# Changing a minibinder for a DUF6457 domain-containing protein

The target, a DUF6457 domain-containing protein from Actinomycetes: MADHDGRNCSGDKAGKPPASEAEKMRIMHLWLEAVCHELNVDPDLLNDIAQPALGLISDVAHGPSRPGAPMTALALGLATQPGEGREEIASRITRLVQLARTWEAPTP

The starting binder, 86 residues long: SKEKIKELIEKLEEAAKDGDIREIFKTLEEIFAELDDEDDDDAWRGLSLLAFLFALINLQNAGGNNKETIEAAVKLIIKAIEEFLD

Computed backbone of the complex, before any changes:
Amino acid sequence: MADHDGRNCSGDKAGKPPASEAEKMRIMHLWLEAVCHELNVDPDLLNDIAQPALGLISDVAHGPSRPGAPMTALALGLATQPGEGREEIASRITRLVQLARTWEAPTP
Amino acid sequence: SKEKIKELIEKLEEAAKDGDIREIFKTLEEIFAELDDEDDDDAWRGLSLLAFLFALINLQNAGGNNKETIEAAVKLIIKAIEEFLD
């Protein structure tokens, strides 16, 4: 019965348990390197900041605005100046996380 | 709605061909507002990573836009949006 339709959730289900957080991060870094290769982008800076950027994205999506999460990521990249590296970007991420956790939409 | 999102995708493709970063940003904002679906956090993470990659591509090409790279990044974002709709 369970094998016959989409109700079988371990199928694909009796496989391994869900990937650990460390495994998800490893796969993410491999994916990002593949994307950077496809796009001819140097992955070093992206790899340095991907995890803190994902934390910010999660805070924005679960706090101020779900659709704001990808737009915040765009804004973070656009604010970055040539020659800036991990420390400058991480400092901005820290400030935006604090903003996302405390921000409330103004009442019209 | 799906119809408005498809219209916005066409607008995004045109902006990418023109290398018009402001129009790309504006159109992405409109698409993400239309896609707001609180049940699919993994899709939002994927879209967010692609949007961040687009911004980093723009930074690495500072002083001049590499249209081919921008267009490729936008195509990846569009593909992710279309899968979110399905």

The target site is largely helical and hydrophobic, including Trp31, Val35, Leu39, Ile57, Pro70, Met71, Leu74 and Leu78, with charged residues such as Glu21, Lys24, Glu38 and Arg66. Every structure and binding change here is a computed prediction, not an observation. The starting design, which the model cannot dock with confidence, serves as the first lead.

## 1. Binder positions 51 and 57

Ala51 and Ile57, in the binder's third helix, have no reliable contacts yet. Do leucine in place of Ala51 and glutamine in place of Ile57 improve predicted affinity?

No, predicted affinity is about steady. The variant's placement remains uncertain, and the starting design stays.

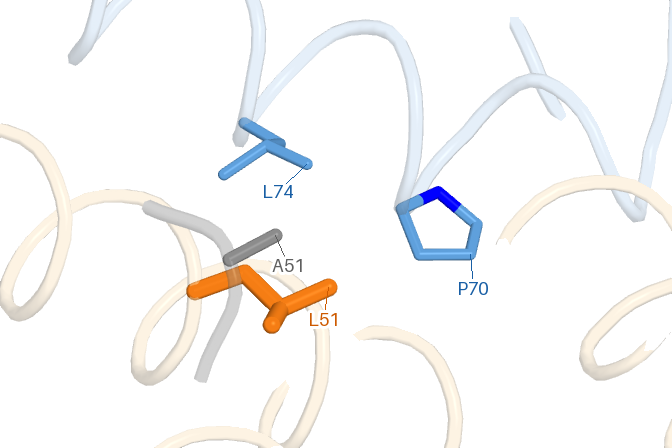
Leucine in place of Ala51 near target Pro70 and Leu74, with the old side chain gray, the new one orange and target residues blue. Dashes in these pictures mark polar contacts in a single prediction; the description keeps to bonds found in a majority of the models.

## 2. Binder positions 25 and 36

Phe25 and Asp36, in the second helix, also lack dependable contacts. Do valine in place of Phe25 and leucine in place of Asp36 bring stronger predicted binding?

No, modelled binding roughly matches the current lead's. There is still no trustworthy interface to interpret, and neither change is kept.

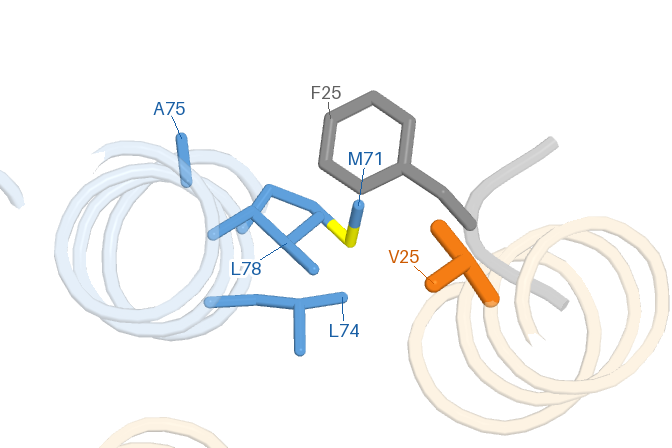
Valine in place of Phe25, with target Met71, Leu74, Ala75 and Leu78.

## 3. Binder position 54

Phe54 sits in the third helix, with no established partner. How does leucine in place of Phe54 alter predicted recognition of the target?

Predicted recognition improves, and this variant becomes the current lead. The binder now docks in a defined way, although its Leu54 makes no consistent target contact. Perhaps the bulkier ring obstructed docking, but the contacts do not show this.

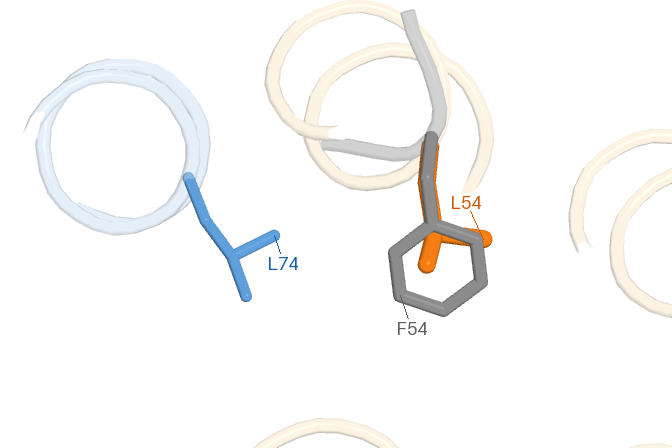
Leucine in place of Phe54, with target Leu74.

## 4. Binder positions 36 and 48

Binder Asp36 rests against target Pro67, and third-helix Ser48 against target Ile57 and Pro70. Do glutamine in place of Asp36 and arginine in place of Ser48 raise predicted affinity?

No, predicted affinity drops, and the pair is discarded. The docking becomes uncertain again. A long, charged arginine may not fit where serine did, though glutamine could share the blame.

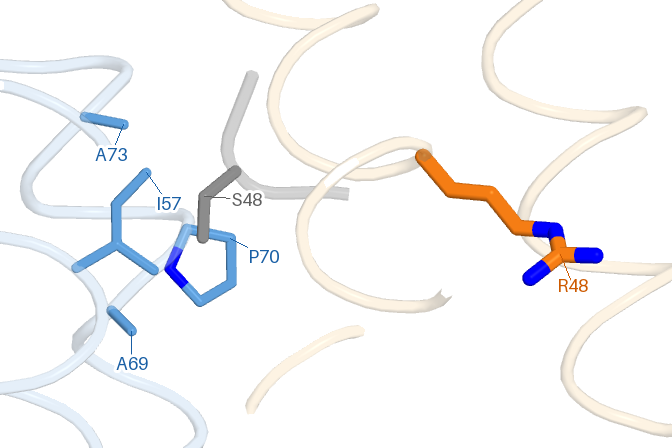
Arginine in place of Ser48, overlaid on the earlier design's pose, with target Ile57, Ala69, Pro70 and Ala73.

## 5. Binder positions 25 and 53

Binder Phe25 lies against target Met71, Leu74 and Leu78, and third-helix Leu53 against target Val35 and Leu39. Do histidine in place of Phe25 and glutamine in place of Leu53 give stronger modelled binding?

No, modelled binding weakens, so the current lead stands. The variant has no reliable placement. Both changes bring polar groups to oily surfaces, which probably repay them poorly for shedding water.

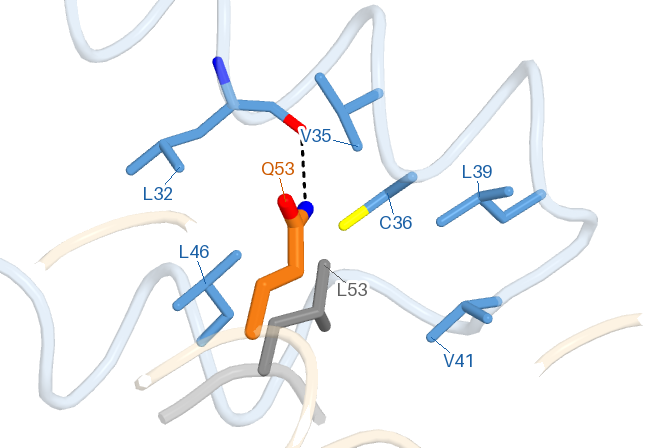
Glutamine in place of Leu53, with target Leu32, Val35, Cys36, Leu39, Val41 and Leu46.

## 6. Binder positions 55 and 72

Third-helix Ala55 presses on target Leu74, Gly77 and Leu78, while fourth-helix Ala72 grazes target Leu39. How do glycine in place of Ala55 and lysine in place of Ala72 affect predicted recognition?

Predicted recognition improves, and both are kept. Gly55 only brushes alanine's former partners, while Lys72 packs against target Leu39. Binder Ala51, Leu54 and Asn58 gain contacts with target Pro70, Leu74 and Leu78 respectively, though binder Phe25 loses target Met71. Removing a methyl group may let the helix settle closer, but lysine's longer reach could matter too.

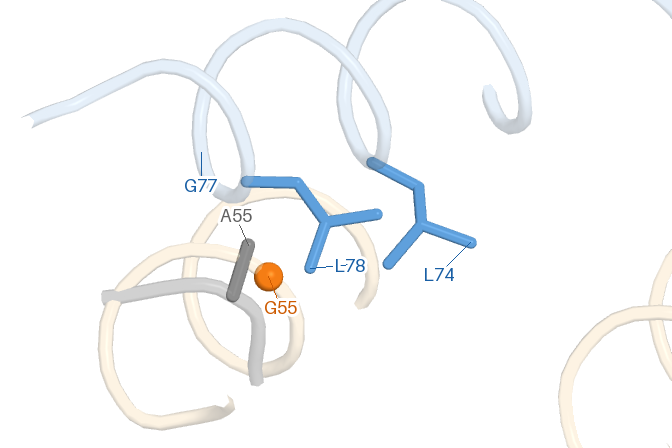
Glycine in place of Ala55, with target Leu74, Gly77 and Leu78.

## 7. Binder positions 32 and 51

Second-helix Phe32 contacts target Pro70 and Met71, and binder Ala51 contacts target Pro70 and Leu74. Is predicted affinity higher with tyrosine in place of Phe32 and threonine in place of Ala51?

Yes, predicted affinity improves, and both carry forward. Each keeps its partners, and Tyr32 adds target Pro67. Aromatic rings pack well against proline, and both slightly larger side chains may fill the interface more fully.

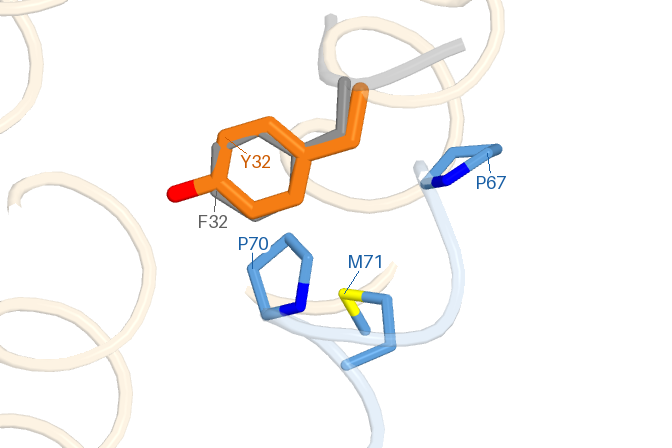
Tyrosine in place of Phe32, with target Pro67, Pro70 and Met71.

## 8. Binder positions 38 and 54

Binder Glu38, in a loop, makes a backbone hydrogen bond to target Arg66, and binder Leu54 lightly touches target Leu74. Do serine in place of Glu38 and alanine in place of Leu54 strengthen computed binding?

No, computed binding weakens greatly, and neither is kept. Ser38 preserves the hydrogen bond, but Ala54 has no lasting target contact. Binder Phe25 and Leu28 gain target Met71, while binder Asp42 nears the like-charged target Glu21. Alanine may be too small to support packing here, though so light a lost contact hardly explains so large a fall.

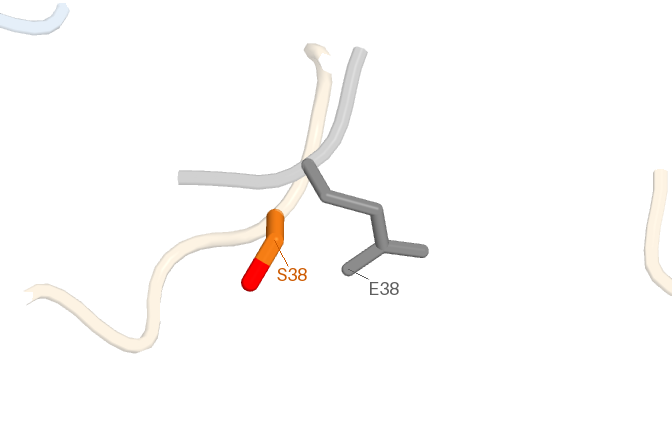
Serine in place of Glu38, with no target residue close enough to draw.

## 9. Binder positions 59 and 69

Third-helix Leu59 meets target Thr80, Gln81 and Pro82, while fourth-helix Thr69 skims target Leu39 and Val41. What do phenylalanine in place of Leu59 and leucine in place of Thr69 do to predicted recognition?

Predicted recognition improves, giving a new lead. Phe59 lies on target Leu78, and Leu69 on target Leu39 and Asn40. Binder Lys72 gains a salt bridge with target Glu38, and binder Leu49 reaches target Ile57, while binder Leu56 loses target Gly77. Fuller hydrophobic packing and the charge pair plausibly help, but neither change can be credited alone.

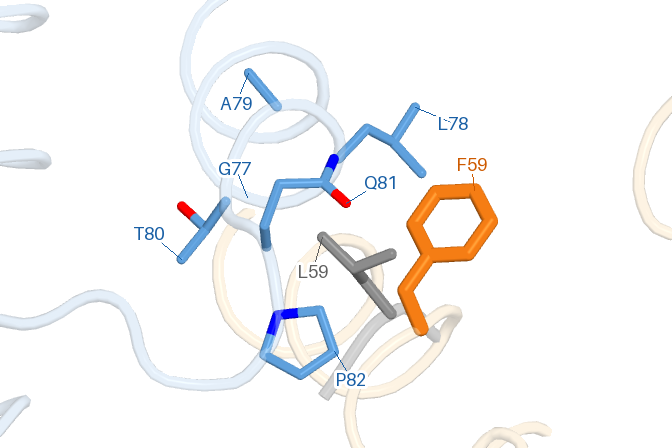
Phenylalanine in place of Leu59, with target Gly77, Leu78, Ala79, Thr80, Gln81 and Pro82.

## 10. Binder position 56

Third-helix Leu56 packs against target Val41 and Thr80. Does valine in place of Leu56 improve predicted affinity?

No, predicted affinity drops, and leucine stays. Val56 contacts target Gly77 instead, and binder Asp36 loses target Pro67. Valine is also hydrophobic, but probably too short to span leucine's two partners.

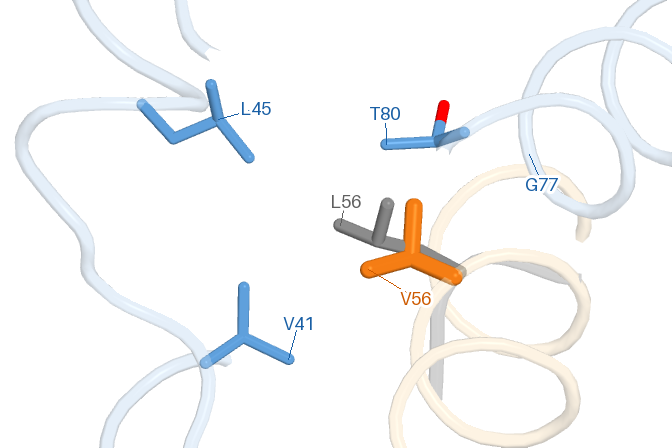
Valine in place of Leu56, with target Val41, Leu45, Gly77 and Thr80.

## 11. Binder positions 47 and 50

In the third helix, Leu47 brushes target Pro70 and Leu50 rests on target Val35. Do asparagine in place of Leu47 and isoleucine in place of Leu50 bring stronger modelled binding?

No, modelled binding weakens sharply, and both are dropped. Asn47 has no consistent partner, and Ile50 shifts to target Trp31. Binder Asp41 gains a salt bridge with target Arg66, but binder Thr51 and Leu54 lose target Pro70 and Leu74 respectively. Both new residues suit helices less well than leucine, so either may unsettle this one.

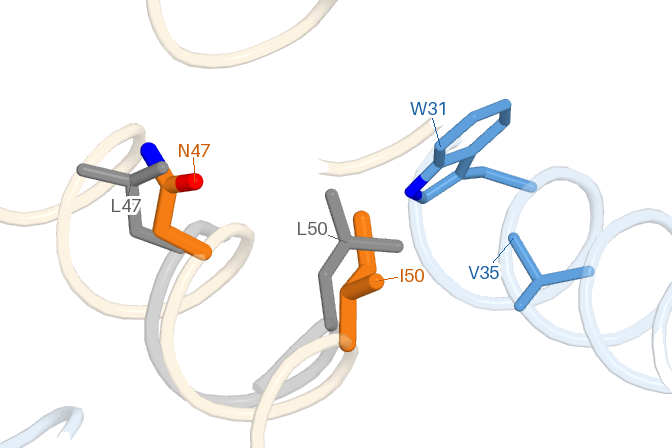
Isoleucine in place of Leu50 and asparagine in place of Leu47, with target Trp31 and Val35.

## 12. Binder positions 39 and 55

The binder's loop residue Asp39 forms a salt bridge with target Arg66, and its Gly55 grazes target Leu74, Gly77 and Leu78. How do tryptophan in place of Asp39 and leucine in place of Gly55 alter predicted recognition?

Predicted recognition worsens greatly, and the current lead remains. The model can no longer place the binder with confidence. Tryptophan cannot form the salt bridge, and leucine probably crowds a close approach between helices; either might be responsible.

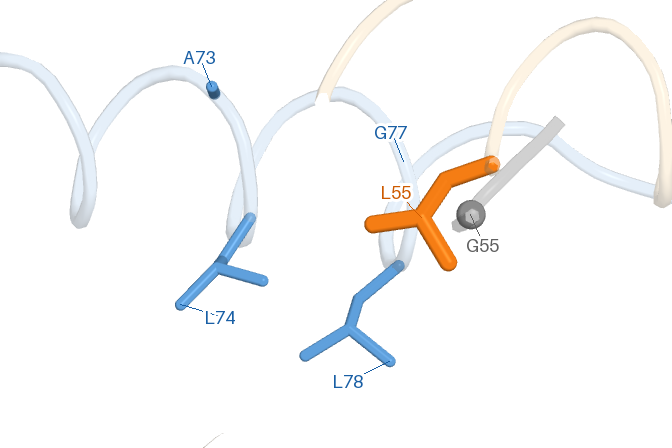
Leucine in place of Gly55, with target Ala73, Leu74, Gly77 and Leu78.

## 13. Binder position 61

Third-helix Asn61 has no regular target contact. Does histidine in place of Asn61 raise predicted affinity?

No, predicted affinity is about steady, and asparagine stays. His61 just reaches target Asn40, and binder Phe59 picks up target Gln81 and Pro82. These peripheral contacts apparently add little.

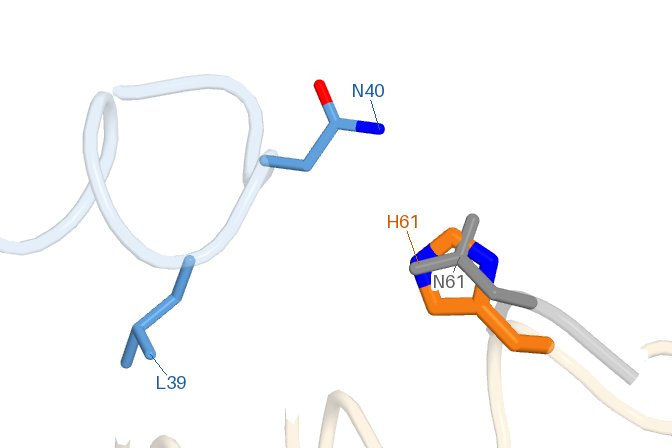
Histidine in place of Asn61, with target Leu39 and Asn40.

## 14. Binder positions 29 and 48

Second-helix Glu29 lies against target Met71, and binder Ser48 against target Ile57 and Pro70. Do leucine in place of Glu29 and alanine in place of Ser48 yield stronger computed binding?

No, computed binding weakens, and the pair is set aside. Both new residues retain the old partners, so the contacts leave the loss unexplained. A more hydrophobic side chain need not suit a hydrophobic neighbour better.

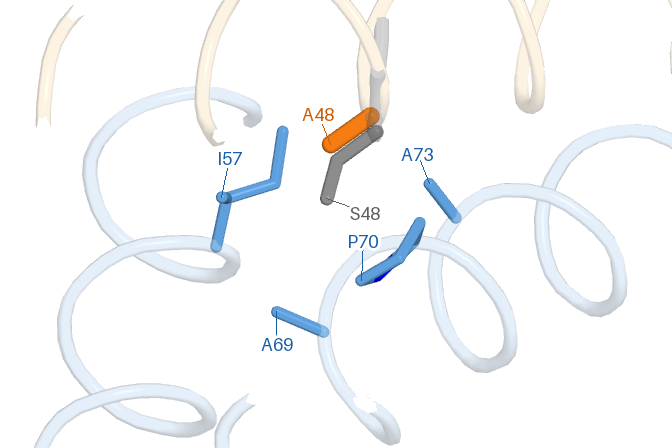
Alanine in place of Ser48, with target Ile57, Ala69, Pro70 and Ala73.

## 15. Binder positions 44 and 45

Early in the third helix, Trp44 covers target Arg66, Pro67 and Pro70, and Arg45 packs against target Leu54. How does predicted recognition respond to tyrosine in place of Trp44 and isoleucine in place of Arg45?

Predicted recognition worsens greatly, and neither is kept. Tyr44 retains all three partners, but Ile45 only skims target Leu54 and Ile57. Binder Asp41 gains a salt bridge with target Arg66, and binder Leu53 gains packing on target Val35. These apparently cannot offset the smaller ring, the loss of arginine's reach and charge, or both.

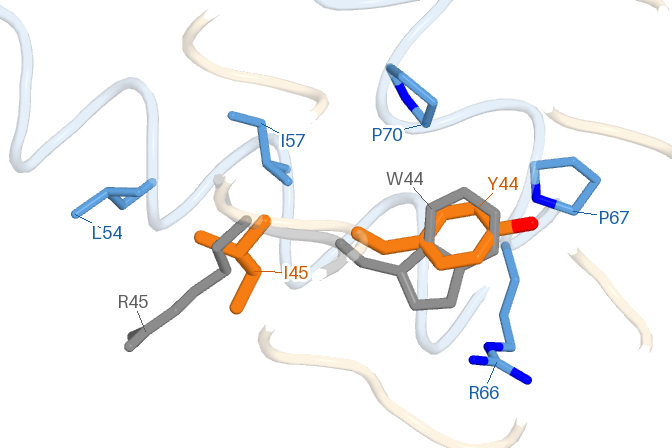
Tyrosine in place of Trp44 and isoleucine in place of Arg45, with target Leu54, Ile57, Arg66, Pro67 and Pro70.

## 16. Binder position 56

Binder Leu56 still contacts target Val41 and Thr80. Does glutamate in place of Leu56 improve predicted affinity?

No, predicted affinity drops, and leucine again stays. Glu56 packs against and hydrogen-bonds to target Thr80 but loses target Val41. Binder Leu53 gains target Val35, while binder Phe59 loses target Leu78. The hydrogen bond probably does not pay for partly burying a charge. Together with valine's result, this suggests a need for both length and hydrophobicity.

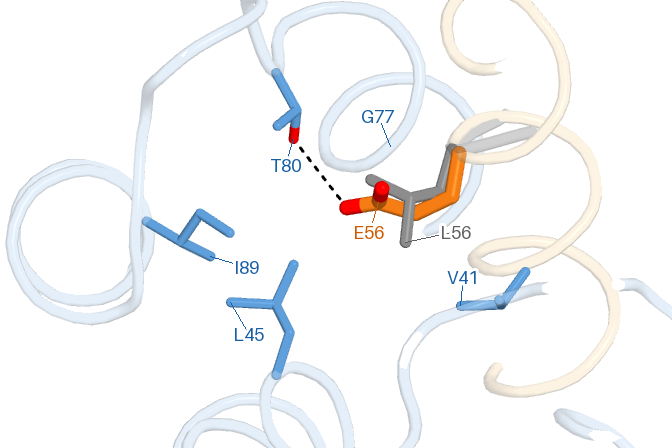
Glutamate in place of Leu56, with target Val41, Leu45, Gly77, Thr80 and Ile89.

## 17. Binder positions 38 and 49

Binder Glu38 hydrogen-bonds through its backbone to target Arg66, and third-helix Leu49 contacts target Leu32, Leu54 and Ile57. Do valine in place of Glu38 and methionine in place of Leu49 bring stronger predicted binding?

Yes, stronger binding is predicted, and both are kept. Val38 retains the backbone bond, as serine did. Met49 keeps leucine's partners and adds target Ala53, while binder Leu53 gains target Val35. Flexible methionine may fill this hydrophobic pocket better, although valine's share is not isolated.

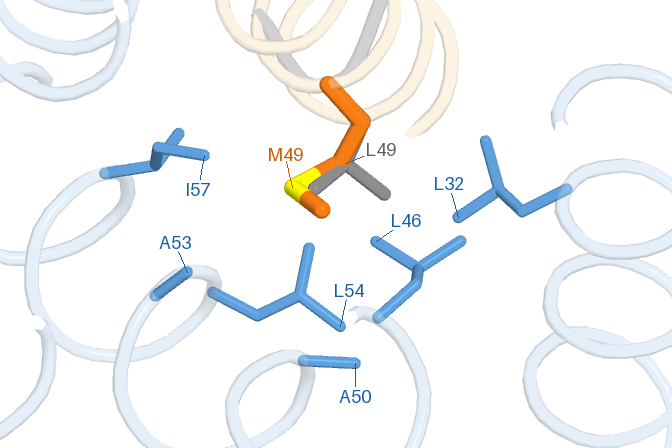
Methionine in place of Leu49, with target Leu32, Leu46, Ala50, Ala53, Leu54 and Ile57.

## What this target wants from a binder

Variant 17 is the best overall, with a confidently modelled interface and far better predicted binding than the start. It carries Tyr32, Val38, Met49, Thr51, Leu54, Gly55, Phe59, Leu69 and Lys72.

Its sequence: SKEKIKELIEKLEEAAKDGDIREIFKTLEEIYAELDDVDDDDAWRGLSMLTFLLGLINFQNAGGNNKELIEKAVKLIIKAIEEFLD

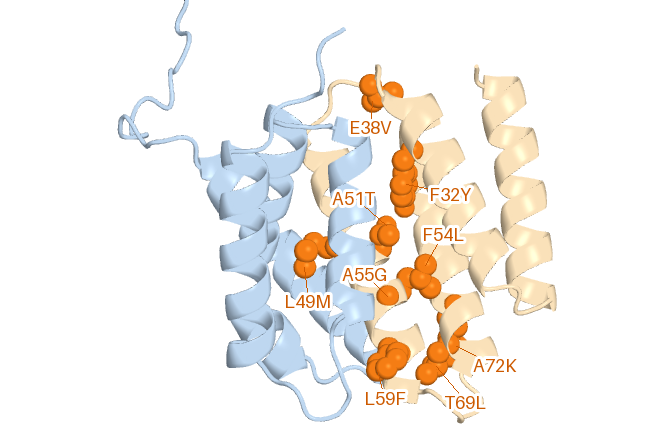
The whole final complex, with the target pale blue, the binder pale orange and side chains that differ from the start as orange spheres.

The predictions favor a largely hydrophobic third helix at the centre: Met49 in the pocket around target Leu32 and Ile57, Leu50 and Leu53 on target Val35, Phe52 against target Ile49 and Leu76, Leu54 on target Leu74, and Leu56 reaching target Thr80. Small residues appear to suit binder positions 48, 51 and 55. On the flanks, binder Trp44 and Tyr32 lay aromatic rings on target Pro67 and Pro70, binder Phe25 covers target Leu74 and Leu78, and binder Leu69 meets target Leu39.

Around this core, the model favors complementary charges: binder Asp39, Asp42, Arg45 and Lys72 pair with target Arg66, Lys24, Glu21 and Glu38 respectively. Binder positions 36 and 38 hold target Arg66 through their backbones.

The predictions argue most directly against phenylalanine at binder position 54 and a shorter or charged residue at 56. Less certainly, because those changes came in pairs, they discourage bulk at 48 and 55, polar residues at 25 and 53, alanine at 54, and replacing binder Asp39, Trp44, Arg45, Leu47 or Leu50.